The target is a PARP-type domain-containing protein from a marine sediment metagenome.

Target sequence: MNVVMRWCSRRAKCRWCPDHIEKGQPMVSVVFWNKGDETKRTWNSYFKYHPQCFVDQGLDYLKRNPYSAPKRGRRSKLSETDRRRRFLLVRKFHALEQRKHKIVASYPDRVLVENRLEKQMIDIMLDVSKLGGVPKSWSTKFG

Starting nanobody, numbered sequentially along the chain: DVQLVESGGGLVQPGGSLRLSCAASESYISGHNMAWYRQGPGEQRELVAVITKGDNPYYADSVKGRFTISRDNAKNMVYLLMSNLRPEDTAVYYCNRLNGEPWGQGTQVTVSS

Backbone model:
């Protein structure tokens, strides 16, 4: 990502507000570099803002993503029944993860077994999402 | 900074349909496990649907059979087709990686008679 403050040389549409940036006015230009697939080249996406609109979109971003102090351990707001259910689901997820690690490339019906394990693990993730949230480390265990 | 833009929400009657779209800056979507979340008033954000980097879809029981998640890696987009909508589907819908940190504005879906 590259961010440049410059004079607007050609009337442009602001990315944040419904108005245009007029020629001769200050402008923020944000360039996003996008990676193509294996057979295509990269490309750039360009977003242009009034200087204040760039600040405002940044402040709006922070409002939507408020500062979160480093967690000190999540206090459970769950009932004892829901805490027990969560605990059992987390244990089951780890057991399934260990079974997934035992699957070698030549395993009989490998794709079928991997799909069954993936389904079970994601079904647990969907249930745990309602029982206090999904552990962050789980997002990297699929694919 | 990654920017996520959800769109396609609106007001719809029960039984109606909506198609949500998710665009992201950079290569945030392609090659990653993506999800749709929703957050109702006063509720925690919940996971609704997952599409793995291998394009396998999975759904919460509350939406199974009614919602369809899909992706277009060439366009760096994720979609959620919602059918047979119910009042309890009313929420702000967000897309992200599984347990991703930056959140977009979301898109409001309101199902009301």
């Amino acid at each position: 990502m590259n961010v440049v403050m410059r004079w607007c040389s050609r009337r442009a549409k602001c990315r944040w507000c419904p108005d245009h940036i007029e020629k001769g006015q200050p402008m923020v230009s944000v360039v996003f570099w996008n990676k193509g697939d294996e057979t295509k080249r990269t490309w750039n996406s360009y977003f242009k803002y009034h200087p204040q609109c760039f600040v405002d979109q940044g402040l709006d971003y922070l409002k939507r993503n408020p500062y979160s102090a480093p967690k000190r351990g999540r206090r459970s707001k769950l009932s004892e029944t829901d805490r027990r259910r969560r605990f059992l689901l987390v244990r089951k997820f780890h057991a399934l993860e260990q079974r997934k690690h035992k699957i070698v490339a030549s395993y009989p019906d490998r794709v079928l077994v991997e799909n069954r394990l993936e389904k079970q693990m994601i079904d647990i993730m969907l249930d745990v999402s309602k029982l206090g949230g999904v552990p962050k480390s789980w997002s990297t265990k699929f694919g | 900074d990654v920017q996520l833009v959800e769109s396609g929400g609106g007001l719809v009657q029960p039984g109606g349909s909506l198609r949500l779209s998710c665009a992201a800056s950079e290569s945030y979507i392609s090659g990653h496990n993506m999800a749709w979340y929703r957050q109702g008033p006063g509720e925690q954000r919940e996971l609704v649907a997952v599409i793995t980097k291998g394009d396998n879809p999975y759904y919460a029981d509350s939406v199974k059979g009614r919602f369809t998640i899909s992706r277009d890696n060439a366009k760096n987009m994720v979609y959620l087709l919602m059918s047979n909508l119910r009042p309890e589907d009313t929420a702000v819908y967000y897309c992200n990686r599984l347990n991703g940190e930056p959140w977009g504005q979301g898109t409001q879906v309101t199902v009301s008679s």

All structures and outcomes here are computed rather than measured, so each effect is a comparison between predicted complexes.

## Variant 1: position 58

Compared with the starting nanobody, Y to F at position 58 is predicted to bind worse. In CDR2, Y58 lies against E118, K119 and I122 of a target helix and hydrogen-bonds to E118. Phenylalanine keeps the ring but lacks the hydroxyl, and the variant finds no reliable pose, suggesting that the hydroxyl matters. The starting nanobody remains the working design.

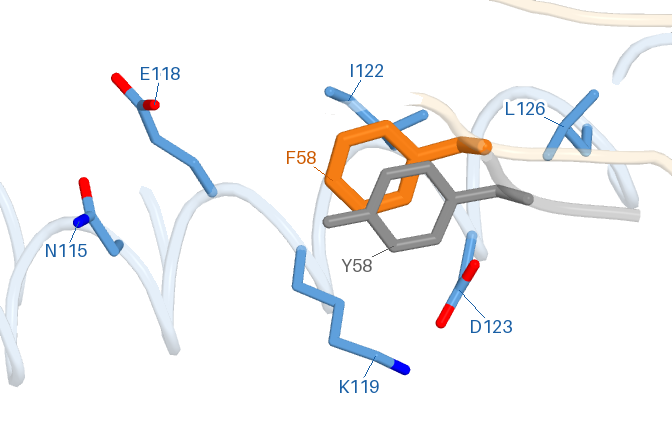
Y to F at position 58 beside target E118, K119 and I122, with the old side chain gray, the new one orange and target residues blue. The close-ups each come from a single predicted structure, whose polar contacts are dashed; the text counts only contacts that most of the models share.

## Variant 2: positions 50 and 58

Together, V to T at position 50 and Y to I at position 58 are expected to weaken binding. Both original CDR2 residues rest on target I122. Threonine brings polarity to that hydrophobic contact, while isoleucine lacks tyrosine's ring and hydroxyl. No dependable pose emerges, the two effects cannot be separated, and neither substitution is kept.

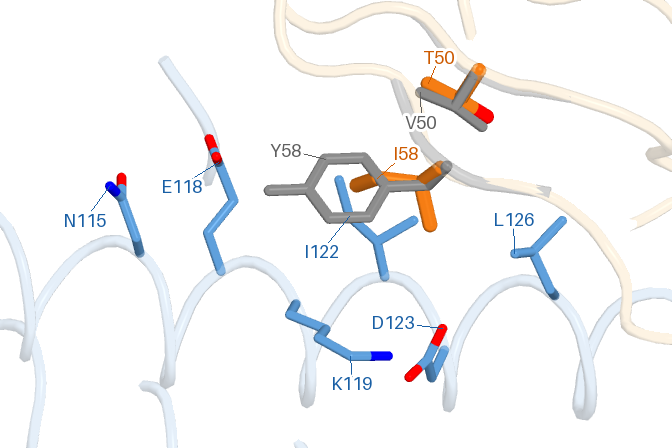
V to T at position 50 and Y to I at position 58, overlaid on the earlier pose near target E118 and I122.

## Variant 3: positions 29 and 33

The variant with I to V at position 29 and N to D at position 33 is predicted to bind the target better. In CDR1, residue 29 has no consistent target contact in either form. N33 hydrogen-bonds to the backbone of target S139, whereas D33 bonds to T140 in the target's C-terminal loop.

Elsewhere, binder T52 gains packing against E118, while L98 loses contact with S139 and N99 loses its bond to the V134 backbone. Position 33 is the likelier contributor, though neither substitution is tested alone. Both enter the working design.

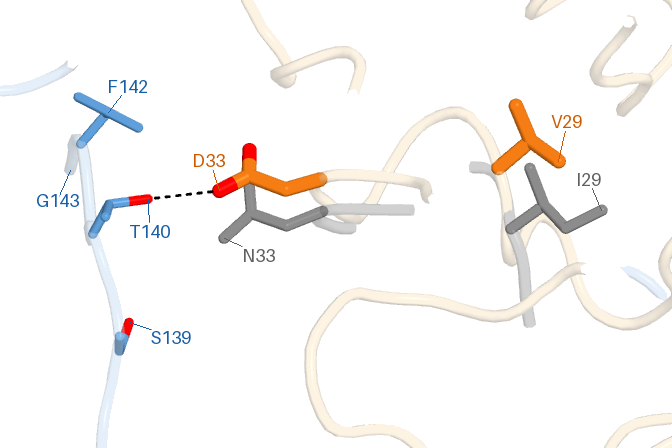
N to D at position 33 and I to V at position 29, with target S139, T140, F142 and G143.

## Variant 4: position 56

Engineered into the working design, N to G at position 56 loosens predicted binding. The amide of N56 in CDR2 gives target E118 a second hydrogen bond alongside that from Y58. Glycine has no side chain to supply it, which probably explains the loss despite new packing of binder E26 against target W43. N56 stays.

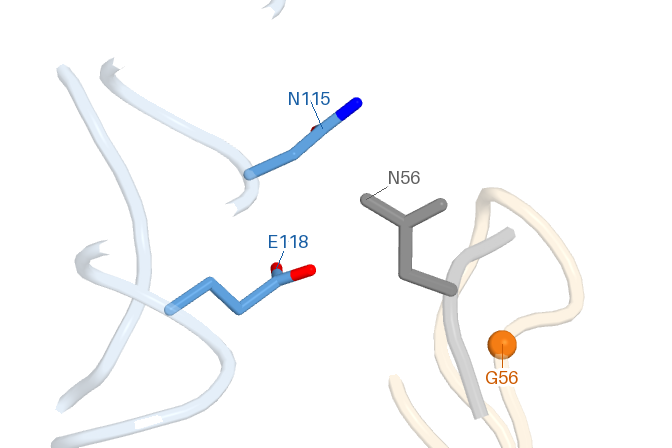
N to G at position 56 near target N115 and E118.

## Variant 5: positions 27 and 98

After S to V at position 27 and L to I at position 98, the binder shows about the same computed affinity. V27 gives up serine's hydrogen bond to the target K35 backbone and only grazes N34, while neighboring binder Y28 gains contact with W43. In CDR3, I98 preserves leucine's hydrophobic contact with target M125 and also reaches S139. The pair is not adopted.

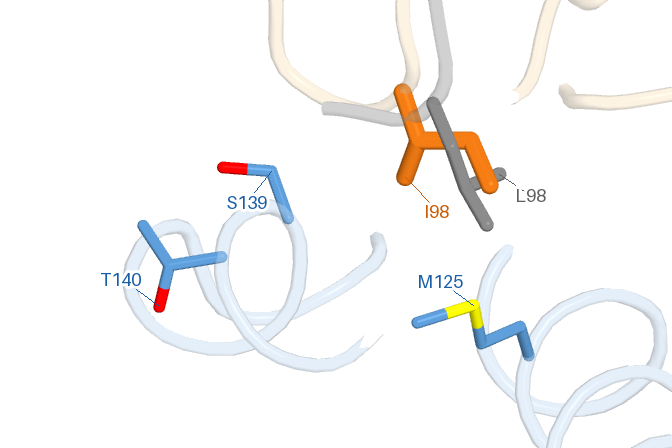
L to I at position 98 with target M125, S139 and T140.

## Variant 6: position 58

For Y to E at position 58, we would expect binding to be far weaker than the working design's. Glutamate removes the ring that covers target K119 and I122 and puts a negative charge where tyrosine donates a hydrogen bond to E118. Lost packing and repulsion plausibly combine, and the complex has no reliable pose. Y58 is retained.

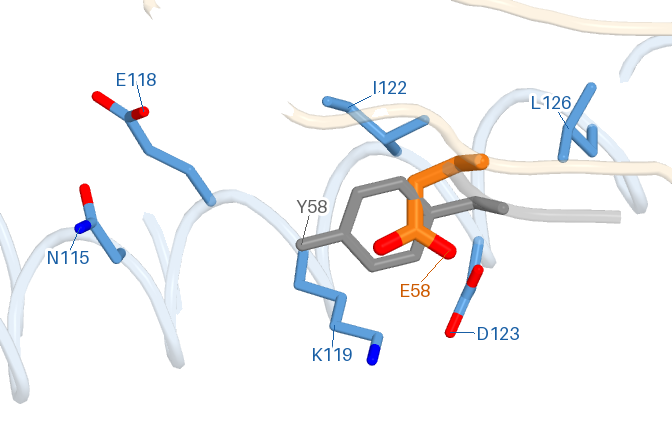
Y to E at position 58 beside target E118, K119 and I122.

## Variant 7: position 98

Against the working design, L to N at position 98 is predicted to be worse. Leucine packs against target M125, but the polar asparagine only brushes M125 and T140. The pose shifts, and binder D33 gains a bond to the F142 backbone. Since isoleucine holds the M125 contact, this site appears to prefer an aliphatic group. L98 stays.

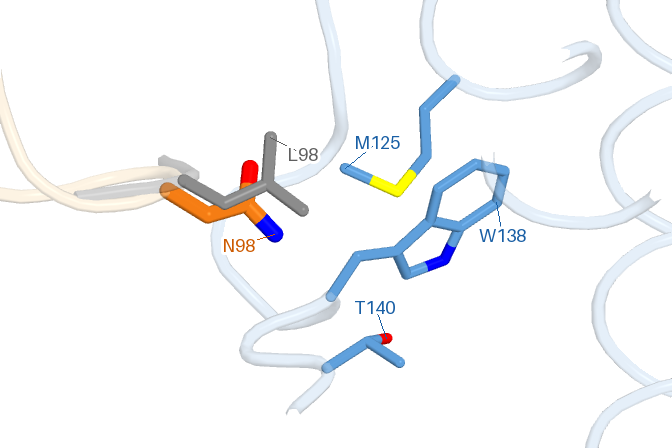
L to N at position 98 with target M125, W138 and T140.

## Variant 8: positions 30 and 33

The prediction is that S to I at position 30 with D to R at position 33 leaves binding essentially unchanged. Neither form of residue 30 holds a target contact. R33 trades the T140 hydrogen bond for a salt bridge to target E118, packing against F142 and a bond to the G143 backbone. Binder E46 also pairs with K130.

However, binder N56 and Y58 both lose their bonds to E118, and Y58 stops packing against it. Arginine seems to displace existing partners, so its gains are offset. Neither substitution is kept.

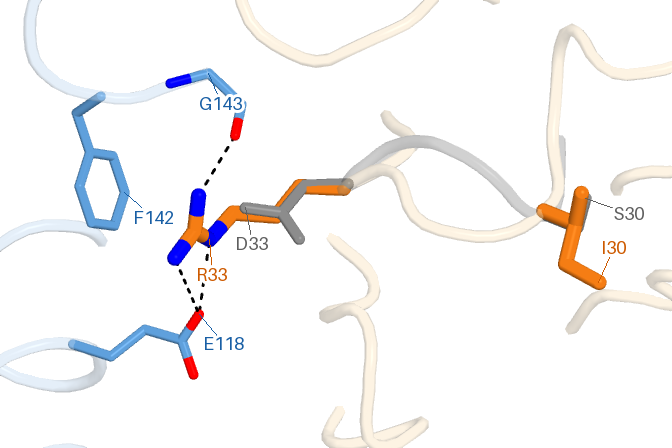
D to R at position 33 and S to I at position 30 near target E118, F142 and G143, with the earlier binder overlaid on the new pose.

## Variant 9: positions 27 and 58

A variant carrying S to N at position 27 and Y to E at position 58 is predicted to bind much worse. S27 ordinarily bonds to the target K35 backbone and Y58 to E118, but here no pose is credible. E58 alone already causes a large loss, so little can be learned about N27. Both are discarded.

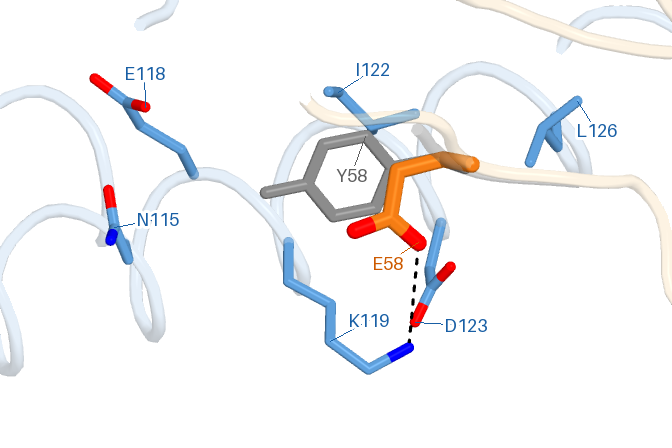
Y to E at position 58 with target N115, E118, K119 and I122.

## Variant 10: positions 27 and 33

Introduced together, S to A at position 27 and D to E at position 33 loosen modelled binding. Alanine forfeits the bond to the target K35 backbone. Glutamate keeps the charge of D33 but, one carbon longer, lies against F142 instead of bonding to T140. Either loss could contribute, and the working design is unchanged.

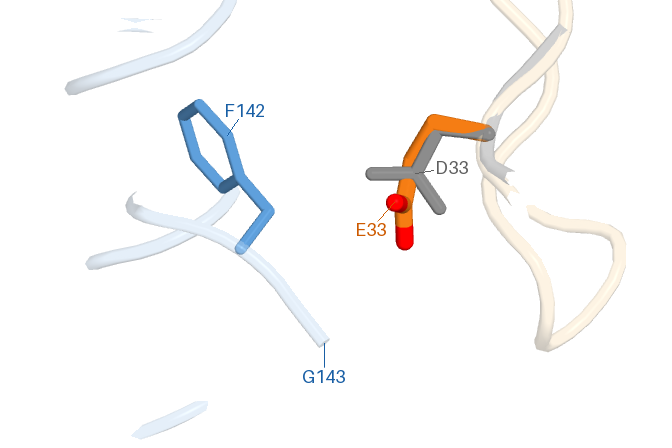
D to E at position 33 near target F142 and G143, with the earlier binder overlaid on the new pose.

## Variant 11: positions 30 and 98

After S to V at position 30 and L to R at position 98, the binder shows a large loss in predicted affinity. S30 has no regular target partner, whereas L98 packs against M125. The variant has no trustworthy pose. A long, charged side chain at that hydrophobic contact is the likelier cause, although it is not isolated. Neither substitution is kept.

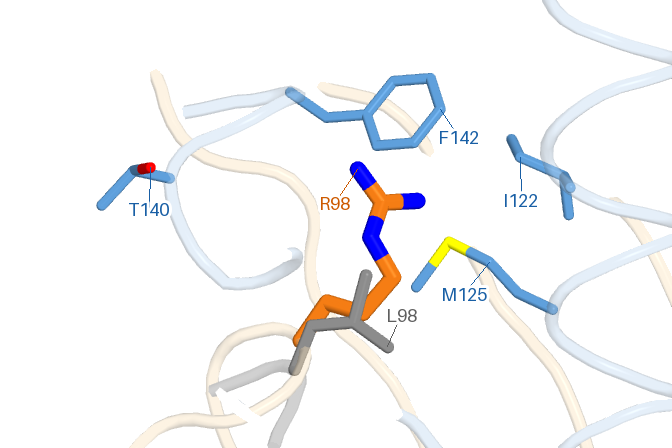
L to R at position 98 among target I122, M125, T140 and F142.

## Variant 12: positions 99 and 102

With N to W at position 99 and P to I at position 102, we would expect far weaker binding. In CDR3, N99 hydrogen-bonds to the backbone of target P135 and W138, and P102 rests on target Y61. Tryptophan replaces those bonds with packing against M125, V134, W138 and S139, while I102 loses contact.

The pose shifts, and the salt bridge from binder E101 to K136 breaks. Added bulk apparently cannot make up for the lost interactions, and the pair is dropped.

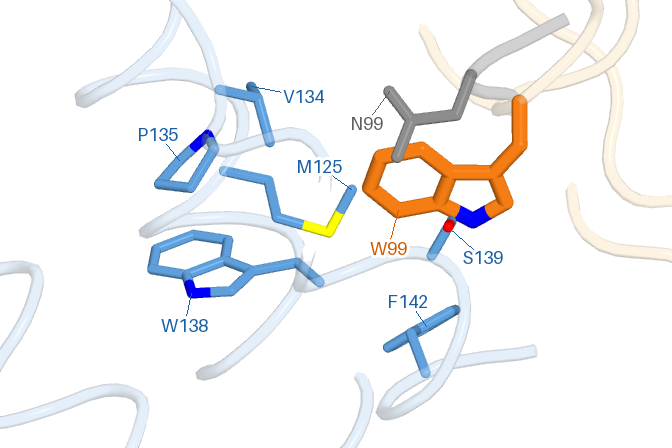
N to W at position 99 near target M125, V134, P135 and W138, with the earlier binder overlaid on the new pose.

## Variant 13: positions 59 and 99

Relative to the working design, Y to I at position 59 with N to D at position 99 is computed to be far worse. Residue 59 in CDR2 only skims target L126 in either form. D99 loses both backbone bonds and lies against S139, as L98 now does too. Aspartate cannot donate hydrogen bonds to backbone carbonyls as asparagine can, a plausible cause, though position 59 may contribute. Neither is retained.

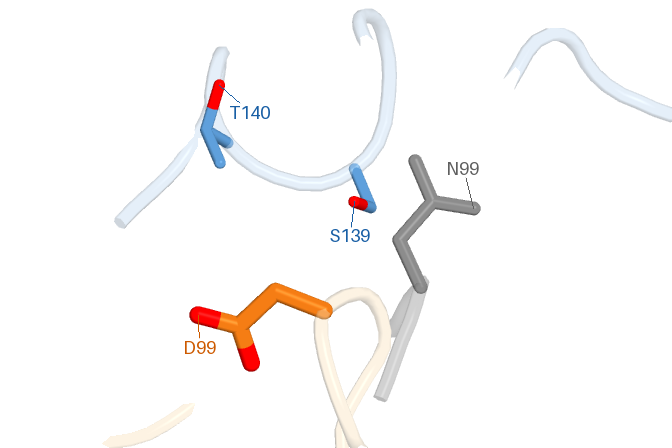
N to D at position 99 near target S139 and T140, with the earlier binder overlaid on the new pose.

## Variant 14: position 27

S to I at position 27 is expected to leave binding about the same. Isoleucine loses serine's bond to the target K35 backbone and finds no other lasting contact, while binder N99 gains a bond to the K136 backbone. The CDR1 bond therefore looks dispensable or easily compensated. The working design keeps S27.

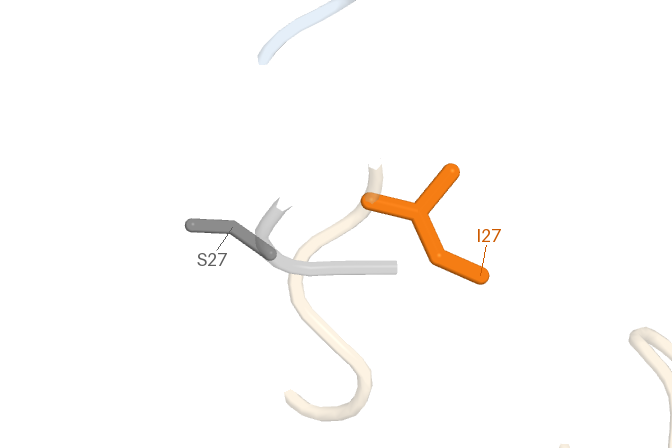
S to I at position 27, with the earlier binder overlaid on the new pose and no target residue close enough to draw.

## Variant 15: position 50

The variant with V to F at position 50 is predicted to bind the target much worse. V50 packs against target I122, which also supports binder Y58. Phenylalanine is hydrophobic too, but considerably larger, and no reliable pose results. The space probably suits only a compact side chain, and V50 stays.

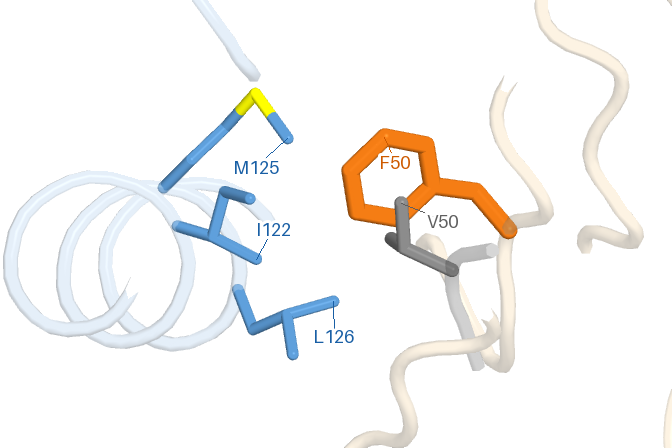
V to F at position 50 beside target I122, M125 and L126.

## Variant 16: position 30

Placed in the working design, S to R at position 30 roughly preserves predicted binding. Serine makes no stable contact, whereas arginine reaches target D37 and forms a salt bridge with E38. The contacts do not explain the lack of gain, although exposed ion pairs often contribute little in water. The substitution is not adopted.

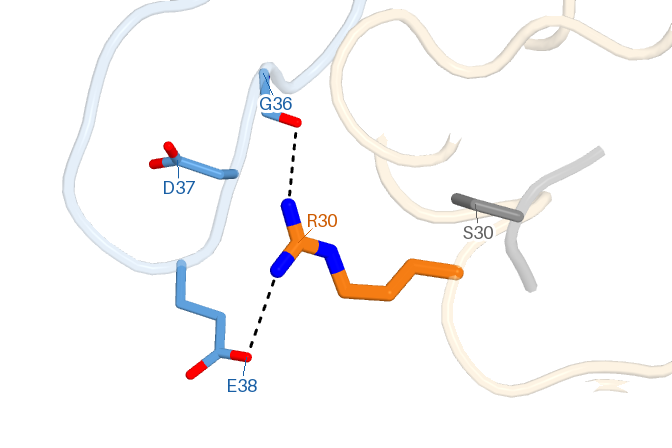
S to R at position 30 with target G36, D37 and E38.

## Variant 17: position 53

After K to S at position 53, the binder shows a gain in predicted affinity. K53 in CDR2 touches target G143 in the starting complex but has no consistent partner in the working design. S53 hydrogen-bonds to the backbone of target F142, and binder D33 gains a bond there too. A short polar side chain seems to fit this loop better than a long, flexible one. The substitution is kept.

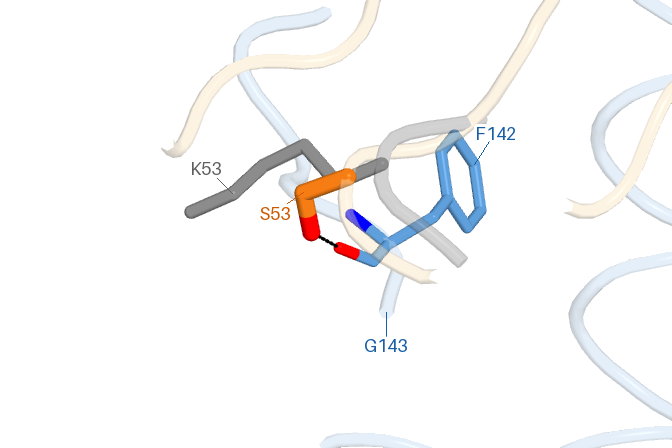
K to S at position 53 near target F142 and G143.

## The resulting design

The best design overall carries I to V at position 29, N to D at position 33 and K to S at position 53. It is predicted to bind far better than the starting nanobody, with moderate confidence in the modelled interface.

Final sequence: DVQLVESGGGLVQPGGSLRLSCAASESYVSGHDMAWYRQGPGEQRELVAVITSGDNPYYADSVKGRFTISRDNAKNMVYLLMSNLRPEDTAVYYCNRLNGEPWGQGTQVTVSS

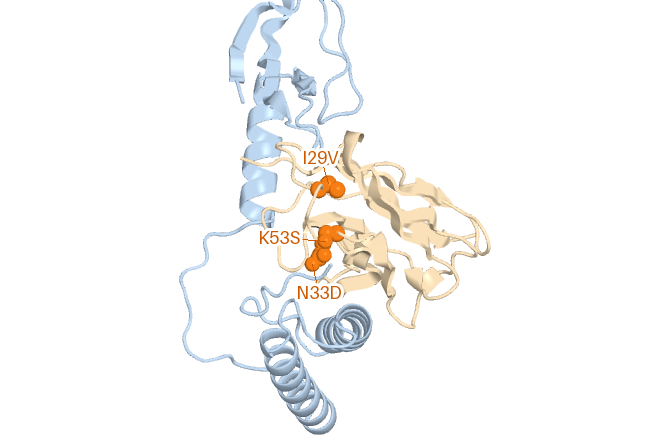
The final complex, with the target pale blue, the binder pale orange and side chains that differ from the start as orange spheres.

## What the predictions favor

Along the target helix, the predictions favor tyrosine at binder position 58 and asparagine at 56, both bonding to E118. They also favor compact valine at 50 against I122 and an aliphatic residue at 98 against M125. Framework L47 packs against M125 and L126, though it is never varied.

Along the target's C-terminal stretch, they favor short polar side chains that bond to the backbone: D33 and S53 at F142, and N99 at P135 and W138. The salt bridge from binder E101 to K136 accompanies these. Positions 27 and 30 are more permissive, with no gain from the residues tried.

The changes to avoid are replacing Y58, removing the amide at 56, enlarging residue 50 and making residue 98 polar or charged. Tryptophan or aspartate at 99 and glutamate at 33 also look unfavorable, although each is seen only alongside another substitution.